# Redesigning an antibody against a bacterial LuxR-type domain

The target is a bacterial HTH luxR-type domain-containing protein; domains of this family typically bind DNA. The binder is an antibody Fv, with a heavy chain (HC) and a light chain (LC). Structures and binding effects here are all computed estimates that await experimental confirmation.

Target sequence: MARPPGRWPGMDHQLSPREAEVVAFITQGLSNQDITERAYLSMNTVKTYIRSAYLKMGVTTRSQAVRWGMQHGMDDPRQSQ

Starting design, HC then LC: VH: EVQLQQSGAELVRPGALVKLSCKASGFTIIDYVIHWVKQRPEQGLELIGWINPHEGKTIYDPKFQDKASITADTSSNTAYLQLSSLTSEDTAVYYCARLYLGKIDYWGQGTTLTVSS VL: DIKMTQSPSSMSASLGESVTITCKASRDVKNKLSWYQQKPWKSPKTLIYYADKLMDGVPSRFSGSGSGQDYSLTISSLESDDTATYYCLQLARYPSTFGSGTKLELK

Predicted starting complex, target first:
Amino acid sequence: MARPPGRWPGMDHQLSPREAEVVAFITQGLSNQDITERAYLSMNTVKTYIRSAYLKMGVTTRSQAVRWGMQHGMDDPRQSQ
Amino acid sequence: EVQLQQSGAELVRPGALVKLSCKASGFTIIDYVIHWVKQRPEQGLELIGWINPHEGKTIYDPKFQDKASITADTSSNTAYLQLSSLTSEDTAVYYCARLYLGKIDYWGQGTTLTVSS
Amino acid sequence: DIKMTQSPSSMSASLGESVTITCKASRDVKNKLSWYQQKPWKSPKTLIYYADKLMDGVPSRFSGSGSGQDYSLTISSLESDDTATYYCLQLARYPSTFGSGTKLELK
Repeated sequence: MARPPGRWPGMDHQLSPREAEVVAFITQGLSNQDITERAYLSMNTVKTYIRSAYLKMGVTTRSQAVRWGMQHGMDDPRQSQ
Repeated sequence: EVQLQQSGAELVRPGALVKLSCKASGFTIIDYVIHWVKQRPEQGLELIGWINPHEGKTIYDPKFQDKASITADTSSNTAYLQLSSLTSEDTAVYYCARLYLGKIDYWGQGTTLTVSS
Repeated sequence: DIKMTQSPSSMSASLGESVTITCKASRDVKNKLSWYQQKPWKSPKTLIYYADKLMDGVPSRFSGSGSGQDYSLTISSLESDDTATYYCLQLARYPSTFGSGTKLELK
């Protein structure tokens, strides 16, 4: 069965693939340092994605971001289906 | 559909330089990490290195640091592996692969490089 | 470098049997271990990530287990399509390193 190409979690909320990756890891409870190691990103880049993702998600705190991610199924590392 | 389409087989002489390509379709490479993997005939898989095109960061396994150069061209959505000073030890199949969400989820079909004197 | 010791290097088994392939890491890889299947003349295919999570589309007869330094891939109820070489890969520390491979053949 064919699936749509190029889908990623949070796409419907205009998150980029990298922003979505970072938010997914945040929802899983990873620290910023853990995210740099898991996603192969510098700390500055992780923080930049967090800032831009939070704006798109309409949240301002990490606990709000975790709640948002759980509500949108981002705690599963698989792409949204 | 996500695909990594690699360039065709190469037959080259020792001492030459070759540049292998890995064209992505169905996603934009700027948003992902691309790995390069070497497999010699009848042998296992070895990581060469990876590139994060967004940051322009490239990391190599130390034994490939003087052999390989990994680049990406985001305008053509293509990653490249350049190999220099070729010897018979470089005869192998070379794969590109995408890392996303902590896993390698797509592999290219491989490019066979033969270095023959 | 983290050395991955994979065993056995080859094995033969019959249709319907269960087989287990192991990877031992020289250090704790914290479940950042993946399993790959490679058939002759084909690129590798990812089966398992994070030690025990199945990639979409991979049959449930494949399973991964383990923690720390010791990991296993189990294939229950072998089918002819399972003839391949299997590799583990640790993604815990750079440089990421593959196991040496296990060639699985049917009797």

Residues are numbered sequentially along each chain. In the starting model, the HC does most of the touching. Val33, His35, Trp50 and Leu99 of the HC surround target Tyr40, while HC Tyr100 rests on target Trp8, Pro17 and Glu21. HC Asn52 and Glu55 supply hydrogen bonds around target Arg18, Tyr40, Ser42 and Thr45. On the LC, Tyr50 meets target Arg38 and Asp56 forms a salt bridge with target Arg78.

Each variant below is compared with the current lead, which at first is the starting design.

## 1. HC p.Tyr100His and LC p.Tyr50Met

HC Tyr100 packs against target Trp8, Pro17 and Glu21, and its side chain hydrogen-bonds to the backbone of Pro17. LC Tyr50 packs on target Arg38 and hydrogen-bonds to it. Changing both is predicted to weaken binding greatly, so the starting design remains the lead. The model finds no reliable placement for this variant, so new contacts can't be read. Both changes remove a phenol ring, which may matter, but their effects can't be separated.

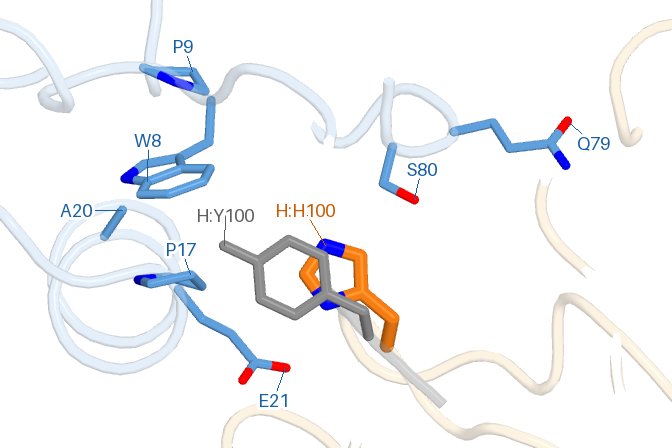
HC p.Tyr100His near target Trp8, Pro17 and Glu21, with the old side chain gray, the new one orange and the target blue. These views use one predicted model apiece and draw its polar contacts as dashes; the discussion ignores those that don't recur across predictions.

## 2. HC p.His35Gly and HC p.Leu99Tyr

Both original residues pack on target Tyr40. One change strips away a side chain; the other puts in a larger, aromatic one. The predicted effect is strongly negative, and the lead is unchanged. Again the binding pose is uncertain. Losing the His35 side chain probably leaves less surface for Tyr40, though the bulk of Tyr99 could equally be at fault.

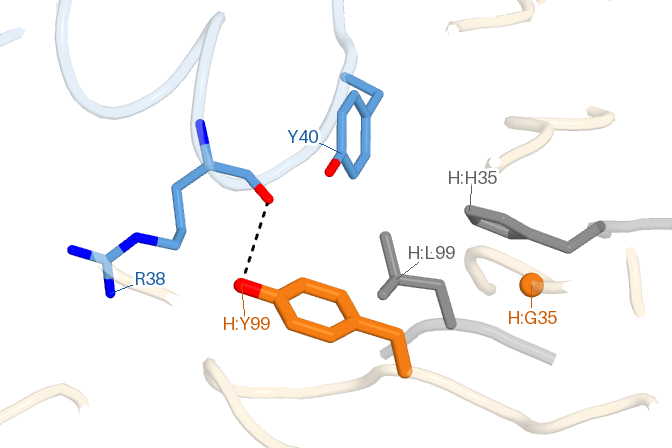
HC p.His35Gly and p.Leu99Tyr beside target Arg38 and Tyr40.

## 3. HC p.Leu99Ile and LC p.Leu91Asn

HC Leu99 packs on target Tyr40, which LC Leu91 only grazes. This variant is predicted to be harmless but no improvement, so it is not carried forward. Ile99 still packs on Tyr40, as expected from a side chain of the same size and greasiness. LC Asn91 gains a hydrogen bond to Tyr40, while HC His35 loses its packing there.

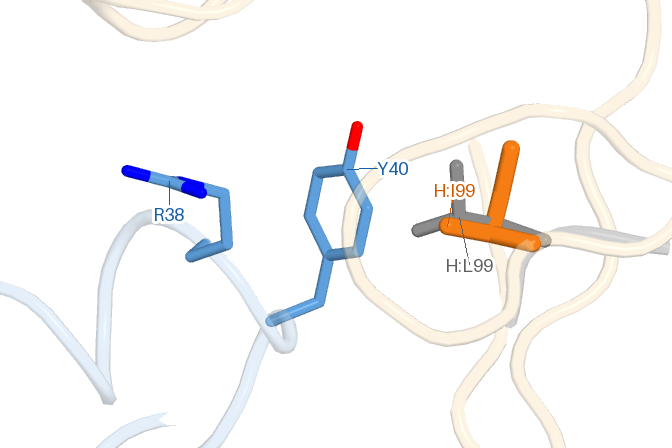
HC p.Leu99Ile beside target Arg38 and Tyr40.

## 4. HC p.Asp31Glu, HC p.Leu99His and LC p.Asp52Asn

HC Asp31 packs on target Pro17, and its backbone hydrogen-bonds to target Arg18. HC Leu99 packs on target Tyr40, and LC Asp52 has no lasting contact with the target. Together the three changes are predicted to strengthen binding plainly, and this variant becomes the current lead. Glu31 keeps the old contacts and also packs on Arg18, a plausible benefit of a longer acidic side chain beside a basic residue. His99 still packs on Tyr40 and adds a hydrogen bond to the backbone of target Arg38. No single change can claim the gain.

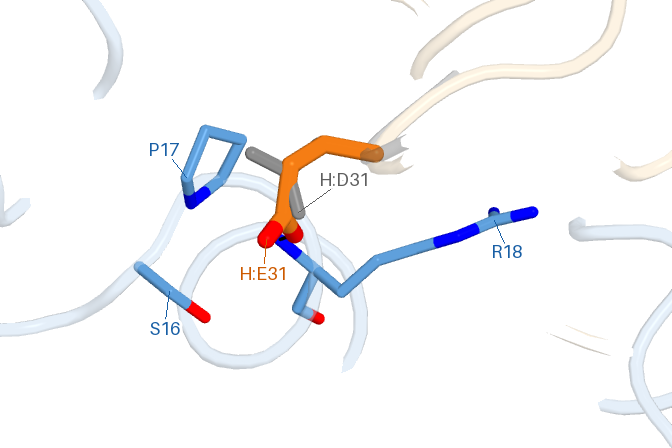
HC p.Asp31Glu near target Ser16, Pro17 and Arg18.

## 5. HC p.Tyr32Trp and LC p.Leu54Asn

HC Tyr32 packs on target Pro17; LC Leu54 makes only slight contact with target Arg78. By the model, this variant is much less likely to bind, and the lead stays put. No dependable pose emerges. The larger Trp may not fit beside Pro17, but the swap of a greasy Leu for a polar Asn clouds the reading.

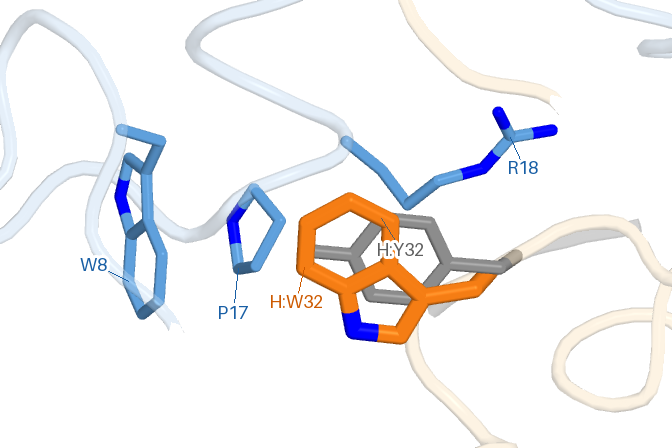
HC p.Tyr32Trp near target Trp8, Pro17 and Arg18.

## 6. HC p.Tyr100Ala, HC p.Leu101Ser and LC p.Leu54Ser

HC Tyr100 has the contacts with target Trp8, Pro17 and Glu21 described above. HC Leu101 packs on Glu21 and hydrogen-bonds to it through its backbone, and LC Leu54 lies at the edge of target Arg78. All three side chains shrink. The result is a large predicted loss, and the lead is kept. With the pose unresolved, the likeliest reading is that too much contact surface disappears at once.

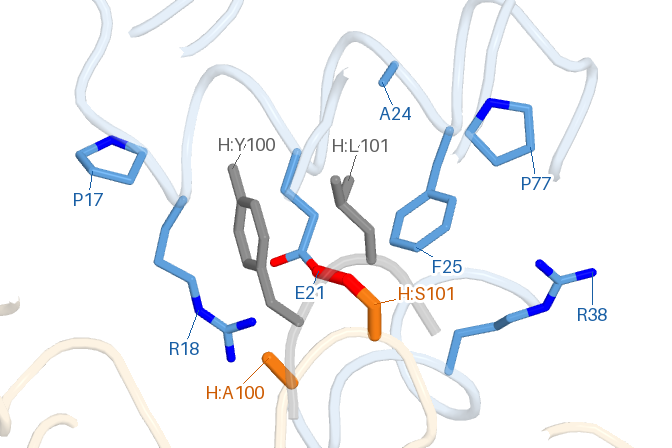
HC p.Tyr100Ala and p.Leu101Ser near target Pro17, Glu21 and Ala24.

## 7. HC p.Gly26Leu and LC p.Tyr50His

HC Gly26 shares a backbone-to-backbone hydrogen bond with target Gly6, and LC Tyr50 packs on and hydrogen-bonds to target Arg38. The predicted effect is neutral, leaving the lead in place. Leu26 gives up the bond to Gly6 but packs on target Pro5, and His50 keeps a hydrogen bond to Arg38 without the packing. These modest trades may roughly cancel.

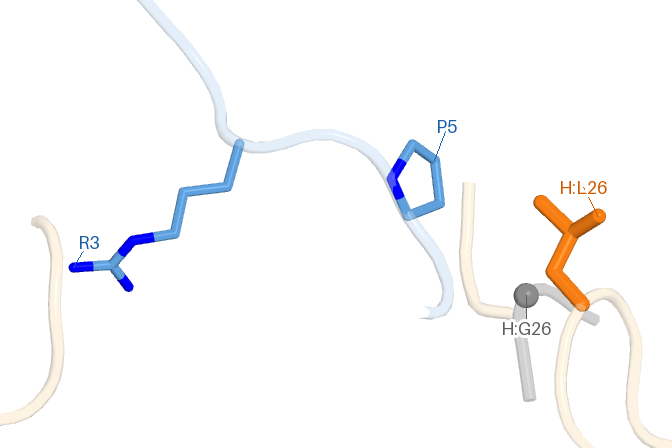
HC p.Gly26Leu near target Arg3 and Pro5.

## 8. HC p.Tyr32Trp, HC p.Asn52Ile and HC p.Tyr100Phe

HC Tyr32 packs on target Pro17. HC Asn52 hydrogen-bonds to target Arg18 and to the backbone of target Tyr40. HC Tyr100 packs on target Trp8, Pro17 and Glu21 and hydrogen-bonds to the Pro17 backbone. The combination is predicted to be very harmful, so the lead survives. The modelled pose isn't trustworthy. Ile52 and Phe100 cannot make the side-chain hydrogen bonds of the residues they replace, which is a likely part of the cost.

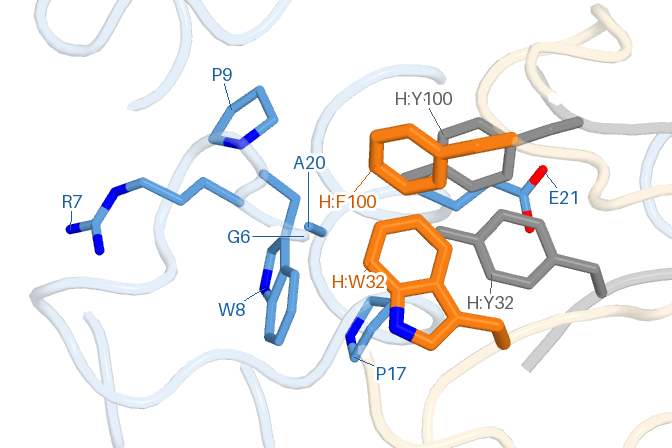
HC p.Tyr32Trp and p.Tyr100Phe near target Trp8, Pro17 and Glu21.

## 9. HC p.Tyr100Trp and HC p.Leu101Met

HC Tyr100 packs on target Trp8, Pro17 and Glu21 and bonds to the Pro17 backbone; HC Leu101 packs on Glu21 and makes a backbone hydrogen bond to it. This pair is predicted to strengthen binding plainly, and it becomes the current lead. Trp100 preserves every one of those contacts, and Met101 extends its packing to target Ala24. A broader aromatic ring that can still hydrogen-bond probably suits this patch, although the two changes are not separated. The gain comes despite losing the HC Gly26 bond to Gly6 and the His99 bond to Arg38.

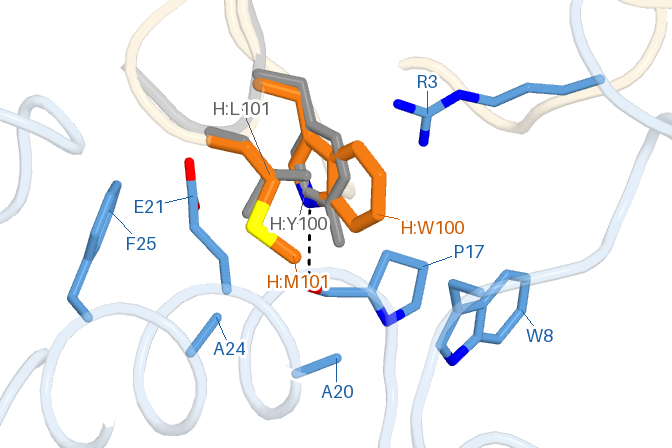
HC p.Tyr100Trp and p.Leu101Met near target Trp8, Pro17, Glu21 and Ala24.

## 10. HC p.Val33Met and LC p.Tyr50Phe

HC Val33 packs on target Tyr40, and LC Tyr50 packs on and hydrogen-bonds to target Arg38. Binding is predicted to weaken greatly, so the lead holds. The pose can't be relied on. Phe50 lacks the hydroxyl needed for a side-chain hydrogen bond to Arg38, and the longer Met33 may crowd Tyr40; either could contribute.

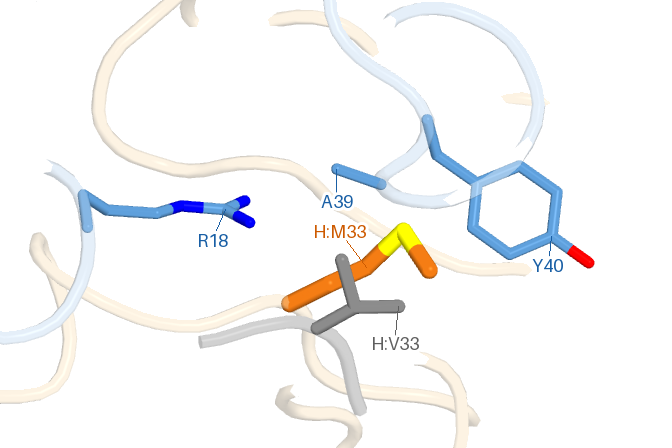
HC p.Val33Met near target Arg18, Ala39 and Tyr40.

## 11. HC p.Tyr32Phe and HC p.Asn52His

HC Tyr32 packs on target Pro17, and HC Asn52 hydrogen-bonds to target Arg18 and the Tyr40 backbone. The model predicts a large loss, and the lead is retained. Yet Phe32 still packs on Pro17, and His52 bonds to Arg18 while packing on Arg18, Tyr40 and Leu41. What goes missing is the bond to the Tyr40 backbone and HC Glu55's hydrogen bonds to target Ser42. Those losses fit the direction, but don't clearly explain the size.

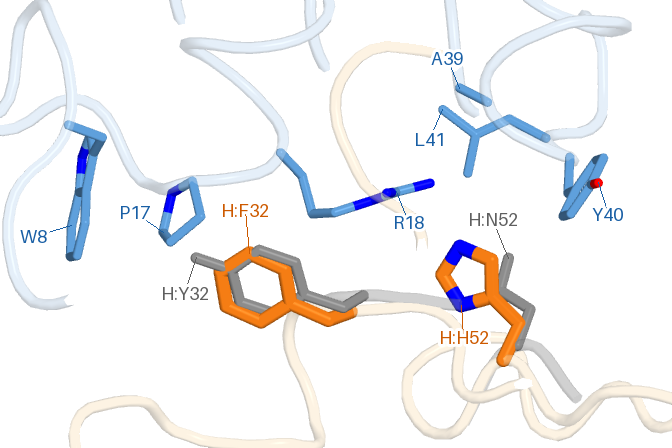
HC p.Tyr32Phe and p.Asn52His near target Pro17, Arg18, Tyr40 and Leu41.

## 12. HC p.Glu55Asp and LC p.Ser96Thr

HC Glu55 packs on target Leu41 and Thr45 and hydrogen-bonds to Ser42 and Thr45. LC Ser96 has no lasting target contact. This variant is less likely to bind, by the model, and is not adopted. Asp55 loses all of those contacts, and Thr96 makes none. Asp carries the same charge on a shorter side chain, so reach is the probable problem.

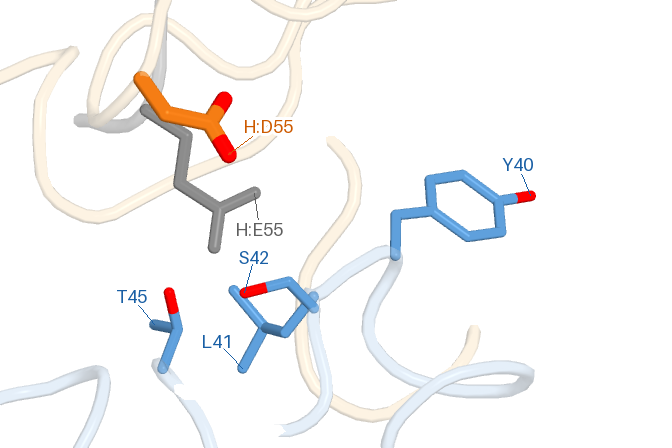
HC p.Glu55Asp near target Leu41, Ser42 and Thr45.

## 13. HC p.His54Phe and LC p.Pro95Ser

HC His54 makes only slight contact with target Thr45 and Tyr49, and LC Pro95 has no steady contact. The variant brings a large predicted gain and becomes the current lead. Phe54 now packs on Thr45, consistent with a greasier ring suiting this spot; Ser95 still touches nothing. Elsewhere, HC Gln3 packs on and hydrogen-bonds to target Arg3, and HC Gly26 regains its bond to Gly6. These contacts agree with the gain without fully accounting for its size.

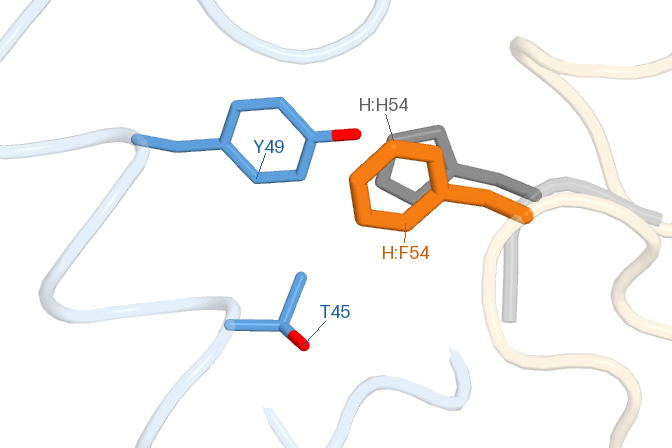
HC p.His54Phe near target Thr45 and Tyr49.

## 14. HC p.Phe54Leu and LC p.Lys53Arg

HC Phe54 packs on target Thr45, and LC Lys53 packs on target Pro77. The predicted effect is close to zero, so the lead stands. Leu54 shifts its packing to target Tyr49. Arg53 remains on Pro77 but sits near target Arg38, which has the same charge. Each replacement keeps the general character of the original, a likely reason for the small effect.

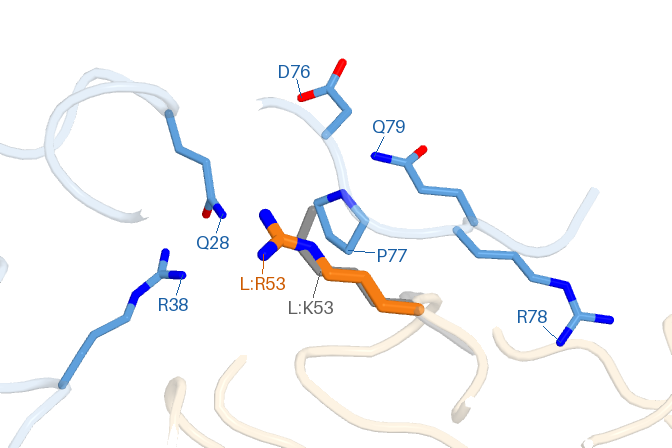
LC p.Lys53Arg near target Arg38, Pro77 and Arg78.

## 15. HC p.Phe54Leu and LC p.Lys32Pro

HC Phe54 packs on target Thr45; LC Lys32 makes slight contact with target Glu37. This too is predicted to be harmless without being helpful, and the lead is unchanged. Leu54 again packs on Tyr49, and Pro32 packs on target Arg38. HC Asn52 and Trp100 gain contacts with target Arg18 and Ser80 respectively, while LC Tyr50 loses its contacts with Arg38. Gains and losses appear to balance.

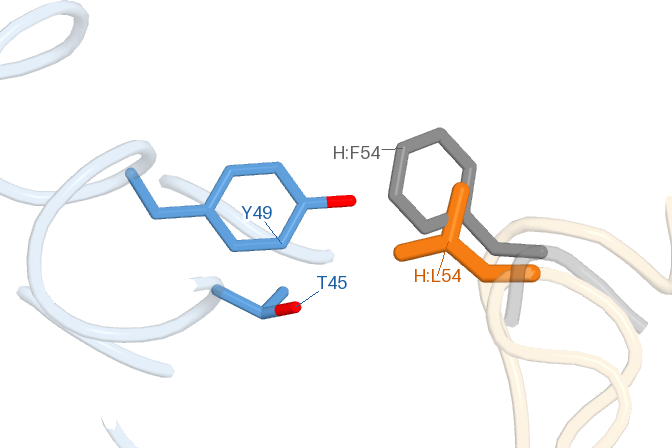
HC p.Phe54Leu near target Thr45 and Tyr49.

## 16. HC p.Glu31Asp, HC p.Asn52Asp and LC p.Lys53Tyr

HC Glu31 packs on target Pro17 and Arg18 and hydrogen-bonds to the Arg18 backbone. HC Asn52 bonds to the backbone of target Tyr40, and LC Lys53 packs on target Pro77. Together, the changes are predicted to weaken binding plainly, and the lead is kept. Asp52 gains a salt bridge with Arg18, and Tyr53 adds target Gln79 to its packing. Against that, Asp31 no longer packs on Arg18, and the bond from position 52 to Tyr40 is gone. The new charge pair evidently doesn't make up for the whole set of changes.

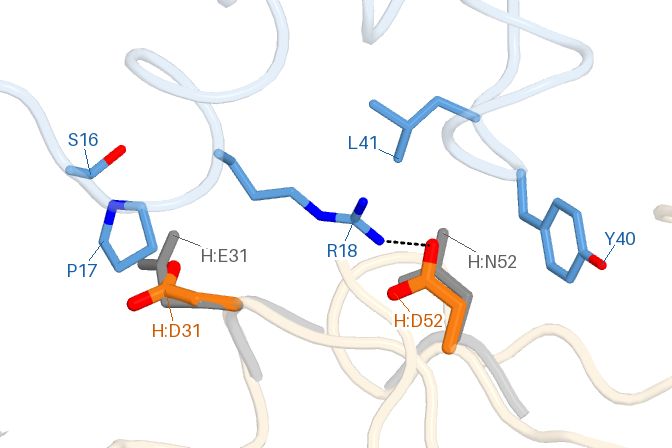
HC p.Glu31Asp and p.Asn52Asp near target Pro17, Arg18 and Tyr40.

## 17. HC p.Phe54Val and HC p.Glu55Ser

HC Phe54 packs on target Thr45, and HC Glu55 packs on target Leu41 and Ser42 while hydrogen-bonding to Ser42 and Thr45. The predicted effect is strongly negative, and the lead is not replaced. The pose is unreliable. Both new side chains are smaller, and Ser55 also lacks the acid, so lost reach and contact are likely causes that can't be apportioned.

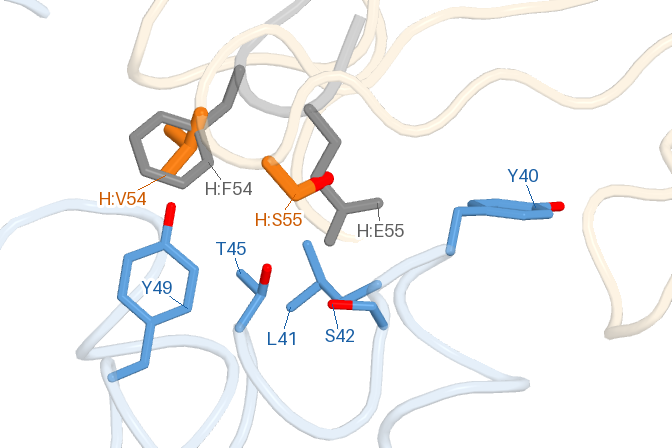
HC p.Phe54Val and p.Glu55Ser near target Leu41, Ser42, Thr45 and Tyr49.

## The final design

The lead from variant 13 is the overall best, with a large predicted gain over the start. It carries HC Glu31, Phe54, His99, Trp100 and Met101, plus LC Asn52 and Ser95.

Final design, HC then LC: VH: EVQLQQSGAELVRPGALVKLSCKASGFTIIEYVIHWVKQRPEQGLELIGWINPFEGKTIYDPKFQDKASITADTSSNTAYLQLSSLTSEDTAVYYCARHWMGKIDYWGQGTTLTVSS VL: DIKMTQSPSSMSASLGESVTITCKASRDVKNKLSWYQQKPWKSPKTLIYYANKLMDGVPSRFSGSGSGQDYSLTISSLESDDTATYYCLQLARYSSTFGSGTKLELK

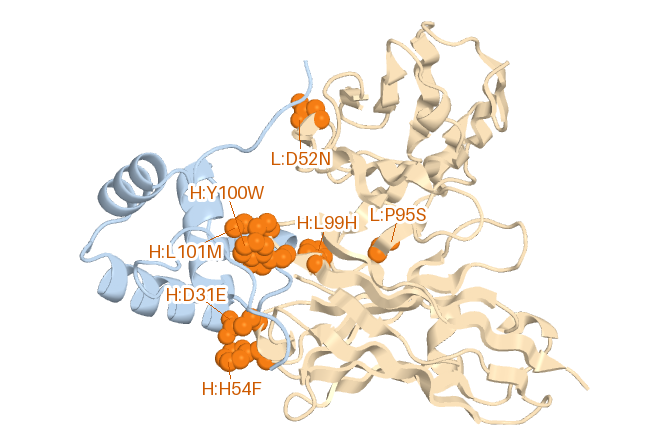
The whole final complex, with the target pale blue, the binder pale orange and side chains that differ from the start as orange spheres.

## What this target wants from a binder

The predictions favor a large aromatic side chain that can hydrogen-bond at HC 100, facing target Trp8, Pro17 and Glu21. Trp appears in a successful pair, while His, Ala and Phe all appear in poor combinations. Beside it, HC 101 seems to want a greasy side chain such as Met rather than a small polar one.

Around target Ser42 and Thr45, HC Glu55 looks worth keeping: the shorter Asp and Ser both come with losses. Next door, HC 54 favors a sizeable greasy residue, with Phe or Leu serving about equally well and Val doubtful. HC 31 appears to prefer Glu to Asp near target Arg18, though other changes came along each time.

Around target Tyr40, HC 99 accepts Leu, Ile or His, while Tyr is suspect. HC Asn52 and Tyr32 are best left alone, since every variant that changed them did worse, always in company. On the LC, Tyr50 tolerates His, which can still hydrogen-bond to target Arg38; Met and Phe, which can't, appear only in poor variants.

The main things to avoid are trimming contact side chains and giving up polar groups that reach the target. A new salt bridge is no guarantee of a better design.